Reshaping a minibinder for a bis(5'-nucleosyl)-tetraphosphatase

The target was the asymmetrical bis(5'-nucleosyl)-tetraphosphatase from Endomicrobiia: MLKEFSCGAVVYKVESGQPVFLLVFSKRNGNWGFPKGHIESGETEKSAAKREIFEETGISEIEFVGNFRAEDTYIISGALKETKDKPVEKHSVYFLAKALIETEKYDVNEISEVAWFNKADAKNKLSFENQKKMLELANEAIIKTEGI

The starting design was this 77-residue minibinder: DKLYDYIISIIGPGEDGKDFYVSASIKDLSSDDPNNNKLIFGFNYKGKVTDKESAEKTAKELKKIAEEKLEEYKKKQ

Computed backbone of the complex, before any changes:
Amino acid sequence: MLKEFSCGAVVYKVESGQPVFLLVFSKRNGNWGFPKGHIESGETEKSAAKREIFEETGISEIEFVGNFRAEDTYIISGALKETKDKPVEKHSVYFLAKALIETEKYDVNEISEVAWFNKADAKNKLSFENQKKMLELANEAIIKTEGI
Amino acid sequence: DKLYDYIISIIGPGEDGKDFYVSASIKDLSSDDPNNNKLIFGFNYKGKVTDKESAEKTAKELKKIAEEKLEEYKKKQ
């Protein structure tokens, strides 16, 4: 069984007293999700997360919030292969990142692969229960940190 | 042939080092349009899970449930 290790973050900002969340659409997987990717040689988890956020969304001005670090360990398999399932075990680590300055180089909501959503809309865009749970954990931490 | 993707997931430990969350999701990927991929089954284990060994045991139980739901879904197709 192949194992993959990725780092990313739930990226948020506060608008009108409410958190809004940054999601990316993966054309490869056909799903909305959080920005993340594989750790490269010589990176820490946080440096990998910061690099992946920038590469996928164009946002470089972030602050990691609190001690938030949540792991999502899961197995993806095609349910039916005639000869053998080739499952992949994925380990993803998510930090919580507040966007300090939205990049003025990109209109994030006009990039078809990247957009900001309030909590309810983000939950609906996320296809899988593990992603919805990660959003919930992040939202709880944001409310606590931001006092909202 | 129909194509299905399923995920059995353990999230945790939480910030306090104790809480784990276990879920299952099944998606029908048979459409040519990825925006039409359909969630067949989504389930979060609602009991308290406070260690990794218990989370792994719960994940195996959810896997069996997910496989049963997928088989039911296939029979209706």

Every structure and binding outcome here was computed, and none was tested by experiment.

The first variant was Y6->W + S9->L. In the binder's first strand, Y6 had grazed target I75, I76 and S77, while S9 lay against target Y74 and N130. The pair was predicted to diminish binding severely, and no reliable pose emerged. Leucine may have crowded the partly polar space around the serine, though the tryptophan could also have been responsible. The starting design remained the incumbent, the best so far.

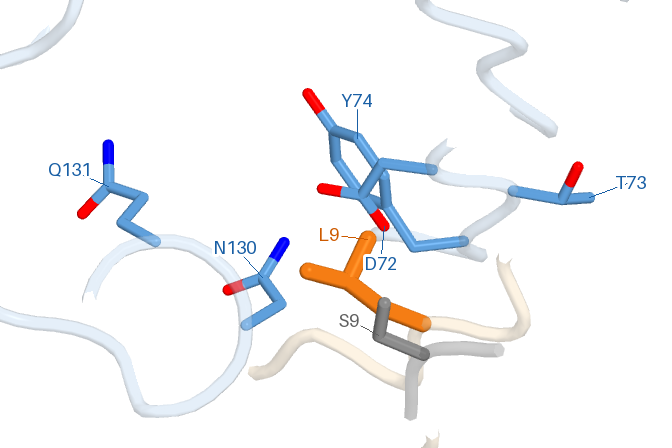
S9->L laid onto the earlier pose near target D72, Y74 and N130, with the old side chain gray, the new one orange and target residues blue. Throughout, dashed lines are the polar contacts of just the one model drawn; a bond that most other predictions lack is treated as absent in the text.

Next came N37->D + G42->E + N44->D. Loop residue N37 had brushed target G30, and G42 and N44, in the third strand, had brushed target E129. The combination was expected to hurt, and its placement was uncertain. Two new acids beside a glutamate might be repelled, but this variant could not separate them from the loop mutation.

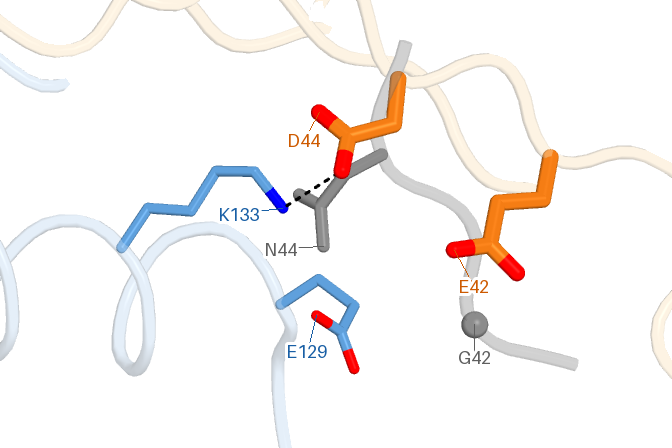
G42->E and N44->D beside target E129 and K133.

N37->D was then tried alone, at the same light contact with target G30. It too was predicted to be deleterious, with no dependable pose. The third-strand acids were therefore not needed for a loss, although so faint a contact left the cause unclear.

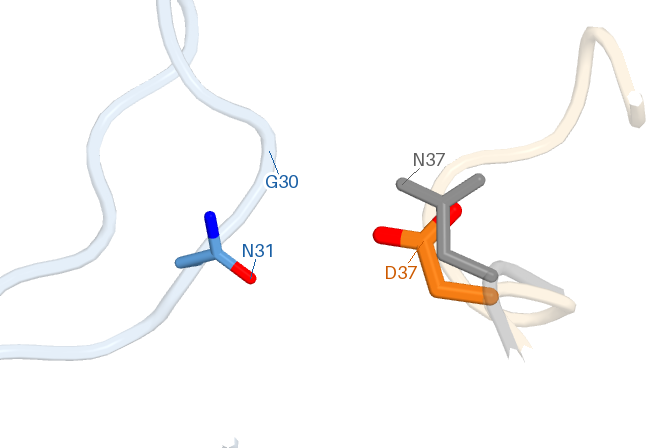
N37->D laid onto the earlier pose near target G30 and N31.

S25->A removed a hydroxyl from the second strand, where the serine rested on target F128. The prediction was that binding would diminish sharply, and the binder could not be placed with confidence. The contacts offered no explanation, since alanine ordinarily sits well against an aromatic ring.

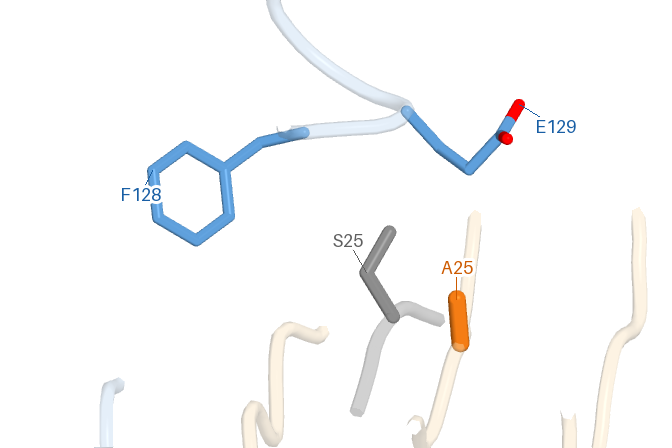
S25->A beside target F128 and E129.

G42->N added a side chain where glycine had only just reached target E129. This was predicted to boost binding, and it became the incumbent. The asparagine hydrogen-bonded to the backbone of target S127 and E129 and lay against E129, bonding to its side chain too. Elsewhere, binder I11 gained contact with target M134. A neutral amide probably suited this spot because it could donate hydrogen bonds without bringing a negative charge.

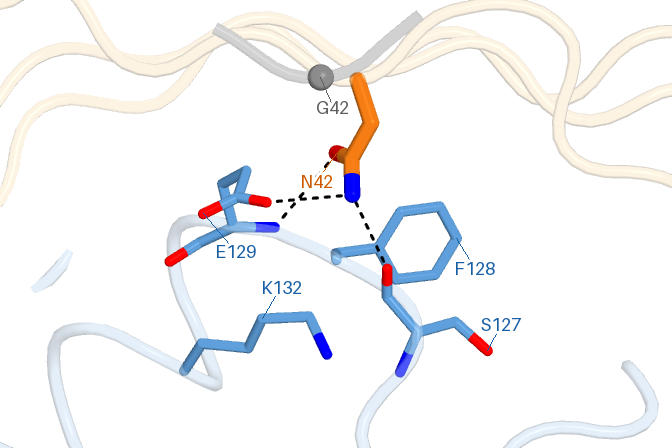
G42->N with target S127, F128, E129 and K132.

N44->A shortened a nearby residue that now leaned on target E129. It was expected to help and was carried forward. Alanine kept that contact, although binder Y6 lost its backbone hydrogen bond to target S77. A methyl group may simply have fitted beside the glutamate more easily than an amide.

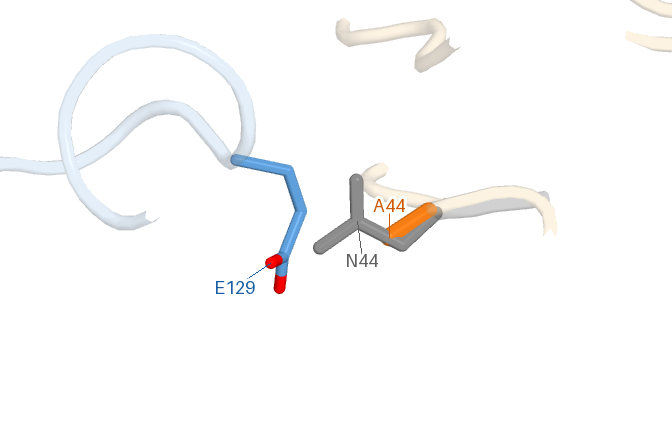
N44->A beside target E129.

In D5->E + S23->A, the first-strand aspartate had skimmed target N31 and F128, and the second-strand serine had hydrogen-bonded to the backbone of target N130. The pair was predicted to be strongly deleterious. E5 made only glancing contacts, and A23 settled against target E129, which binder A44 no longer touched. Binder S9 gained a hydrogen bond to target N130. Losing the hydroxyl at 23 may have mattered, but neither mutation was tested alone.

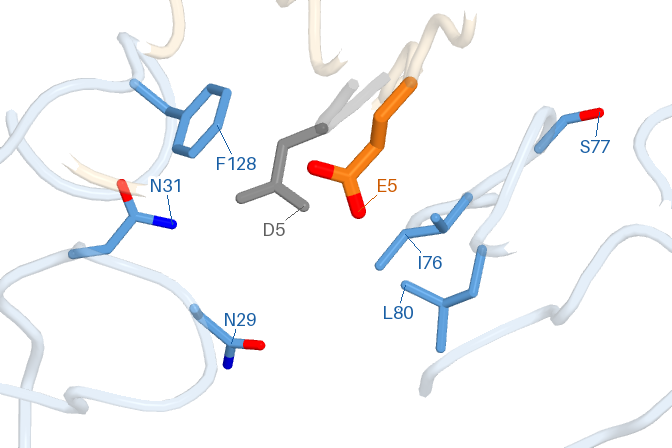
D5->E among target N31, I76, S77 and F128.

P13->Y altered the loop after the first strand, where proline had no lasting contact with the target. It was expected to hurt badly, and no credible pose was found. Proline restricts the backbone, so it may have been holding the loop in shape.

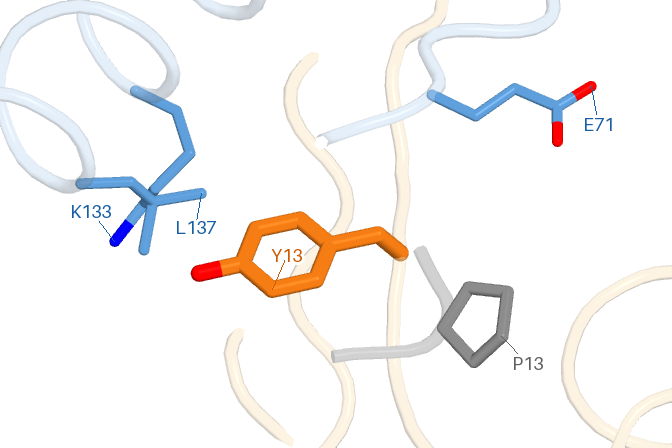
P13->Y laid onto the earlier pose near target E71, K133 and L137.

The next variant was D5->W + Y6->I + S25->A. D5 had lightly touched target N31 and F128, Y6 had rested on target S77, and S25 on target F128. Together they were predicted to be beneficial, and all three entered the incumbent. W5 packed against target I76, I6 restored the backbone bond to target S77, and A25 stayed on target F128. Binder K27 left target N31 and F128 to hydrogen-bond with the backbone of target N29, while binder P34 and L39 reached target R28 and S127, respectively.

Tryptophan plausibly covered a hydrophobic patch, and isoleucine favors strand geometry, but neither could be credited individually. S25->A had been predicted to hurt on its own in the starting design, so its effect apparently depended on the surrounding sequence.

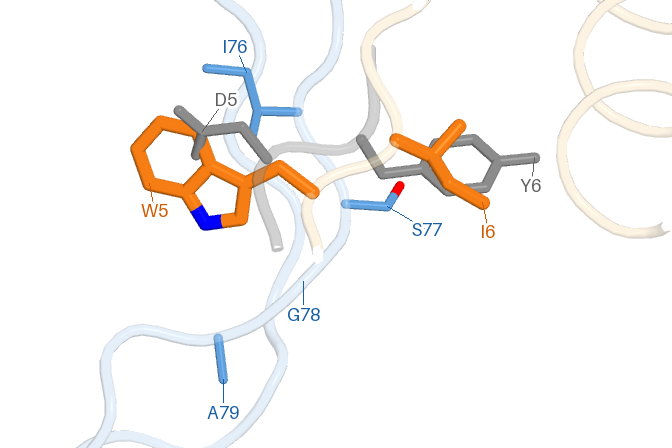
D5->W and Y6->I along target I76 to A79, with the old binder laid onto the new pose.

Y21->W + S23->K enlarged two second-strand residues. Y21 had lain across target K133 and L137, and S23 had by now only slight contact with target E129 and N130. A steep drop in binding was predicted, so the incumbent stayed. The pose shifted, with W21 leaving target L137 for E129 while keeping K133. Binder K23 and K52 formed salt bridges with target E129 and E71, respectively, but binder I7 lost target F128, and binder S9 traded its hydrogen bond to target D72 for one to N130. The added bulk probably displaced the binder, costing more than the salt bridges repaid.

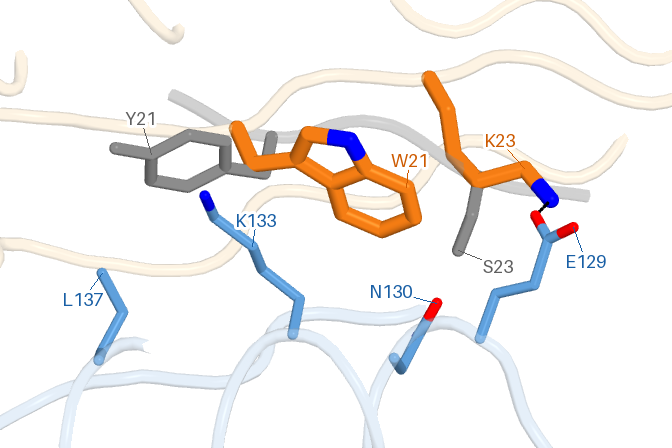
Y21->W and S23->K with target E129, N130, K133 and L137.

Y4->N + K27->R + F43->M touched all three strands. Y4 had grazed target S77, G78 and A79, K27 had bonded to the backbone of target N29, and F43 had grazed target E129. This was predicted to diminish binding greatly, leaving no trustworthy pose. Removing two aromatic residues might have weakened the binder's sheet, though the arginine could not be excluded.

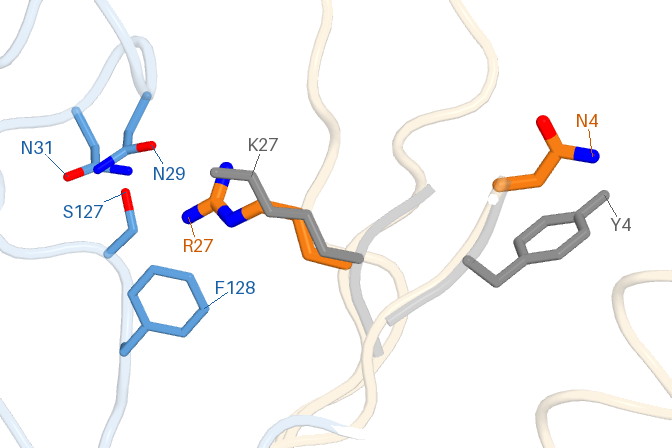
K27->R and Y4->N laid onto the earlier pose, with target N29, N31, S127 and F128.

F43->Y added a hydroxyl to the ring that just reached target E129. It was predicted to be neutral and was not kept. Tyrosine made the same marginal contact, suggesting that the hydroxyl found no useful partner.

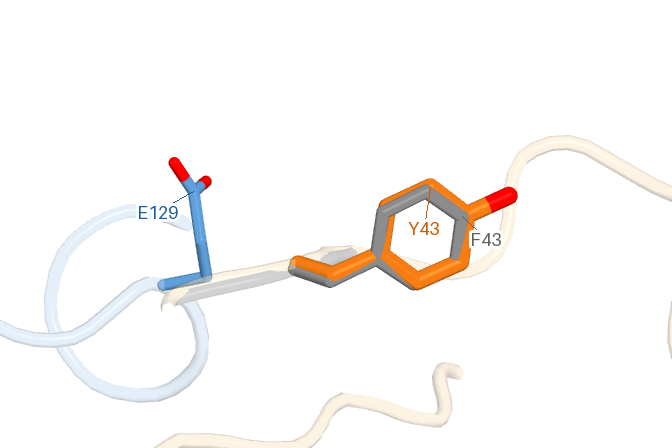
F43->Y near target E129.

A44->N restored the original residue where alanine sat against target E129. The reversal was expected to hurt considerably. Asparagine still touched the glutamate, so the contacts did not explain the size of the loss, but both comparisons at this position favored the smaller side chain.

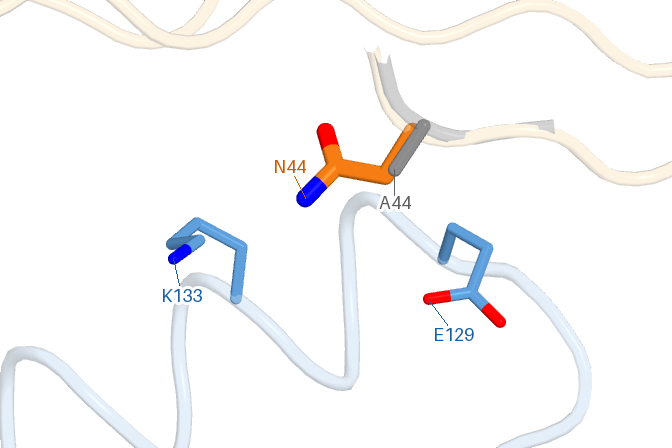
A44->N beside target E129 and K133.

L3->E + N35->V changed two loop residues. L3 had rested on target A79, and N35 had brushed target F25 and G30. The pair was predicted to boost binding and became the incumbent. E3 lay along target L80 and K81 and hydrogen-bonded to the K81 backbone, while V35 packed against target F25. An acid near a lysine and a hydrophobic group on an aromatic ring both seemed suitable, though their contributions were not separated.

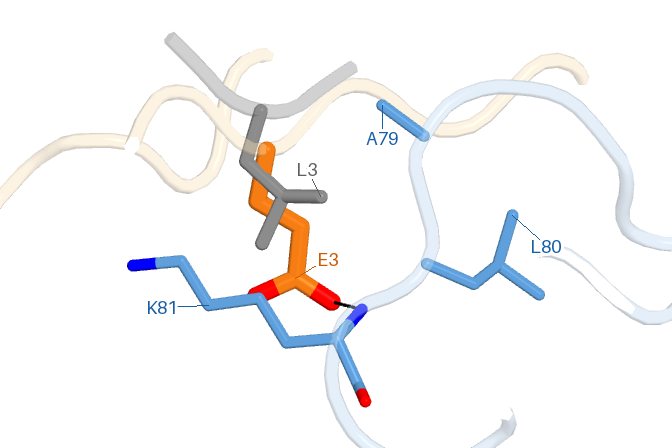
L3->E with target A79, L80 and K81.

F43->R put a positive charge where phenylalanine had skimmed target E129. Binding was expected to remain essentially unchanged, and the incumbent stood. Arginine formed no salt bridge and stayed on the fringe of the interface, which probably explained this position's tolerance.

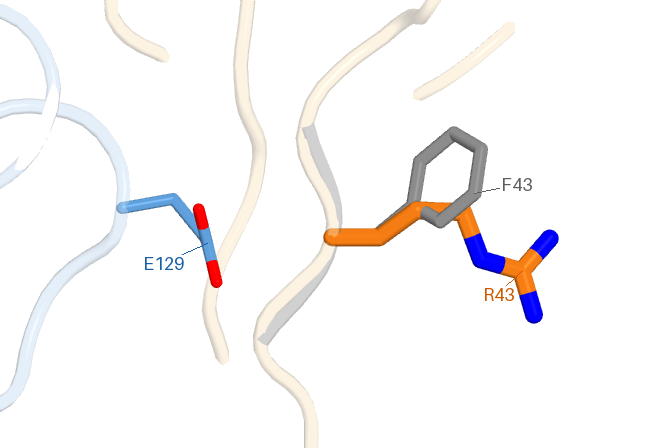
F43->R near target E129.

In I8->T + I11->Q + K27->L, I8 had paired through its backbone with target I75, I11 had nestled among target D72, N130, K133 and M134, and K27 had bonded to the backbone of target N29. The set was predicted to be highly deleterious, with no convincing pose. Making the first strand more polar may have spoiled its packing, and leucine lacked the lysine's hydrogen-bonding amine, but the blame could not be divided.

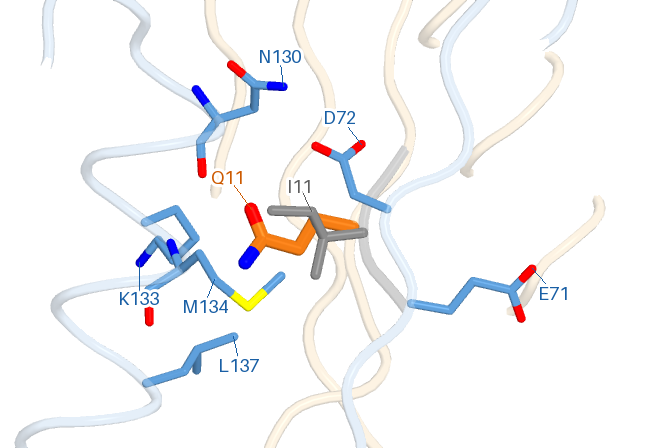
I11->Q laid onto the earlier pose among target D72, N130, K133 and M134.

The best design overall carried L3->E + D5->W + Y6->I + S25->A + N35->V + G42->N + N44->A. It had a confidently modelled interface and was predicted to bind far better than the start: DKEYWIIISIIGPGEDGKDFYVSAAIKDLSSDDPVNNKLIFNFAYKGKVTDKESAEKTAKELKKIAEEKLEEYKKKQ

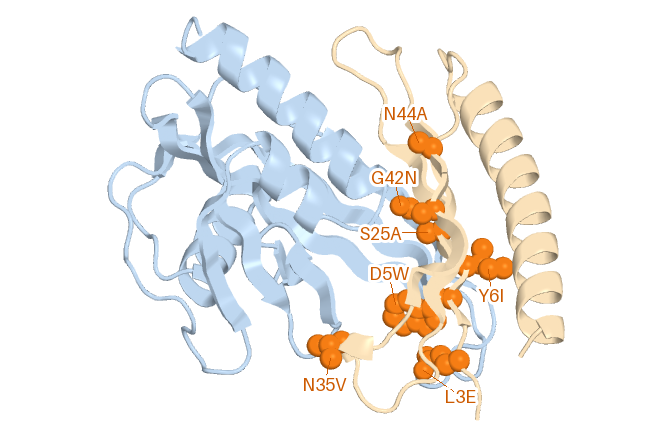
The whole final complex, with the target pale blue, the binder pale orange and side chains that differ from the start as orange spheres.

For this target, the predictions favored a binder that extended its sheet, with binder positions 4, 6, 8, 10 and 12 pairing through the backbone with target A79, S77, I75, T73 and E71. Hydrophobic side chains accompanied that pairing: binder W5 on target I76 and L80, binder I7 on target Y74 and F128, binder I11 reaching target M134, and binder Y21 on target K133 and L137. Binder A25 and L39 also covered target F128, and binder V35 covered target F25.

Beside target E129, the clearest predicted preferences were an amide at binder position 42 and alanine at 44, while 43 tolerated both tyrosine and arginine. The favored design also kept small serines at 9 and 23, and reached the backbones of target K81 and N29 through binder E3 and K27. The predictions argued against tyrosine in place of binder P13 and aspartate at 37. More tentatively, since these came in combinations, they discouraged extra bulk at 9, 21 and 23, polar residues at 8 and 11, and acids beside target E129.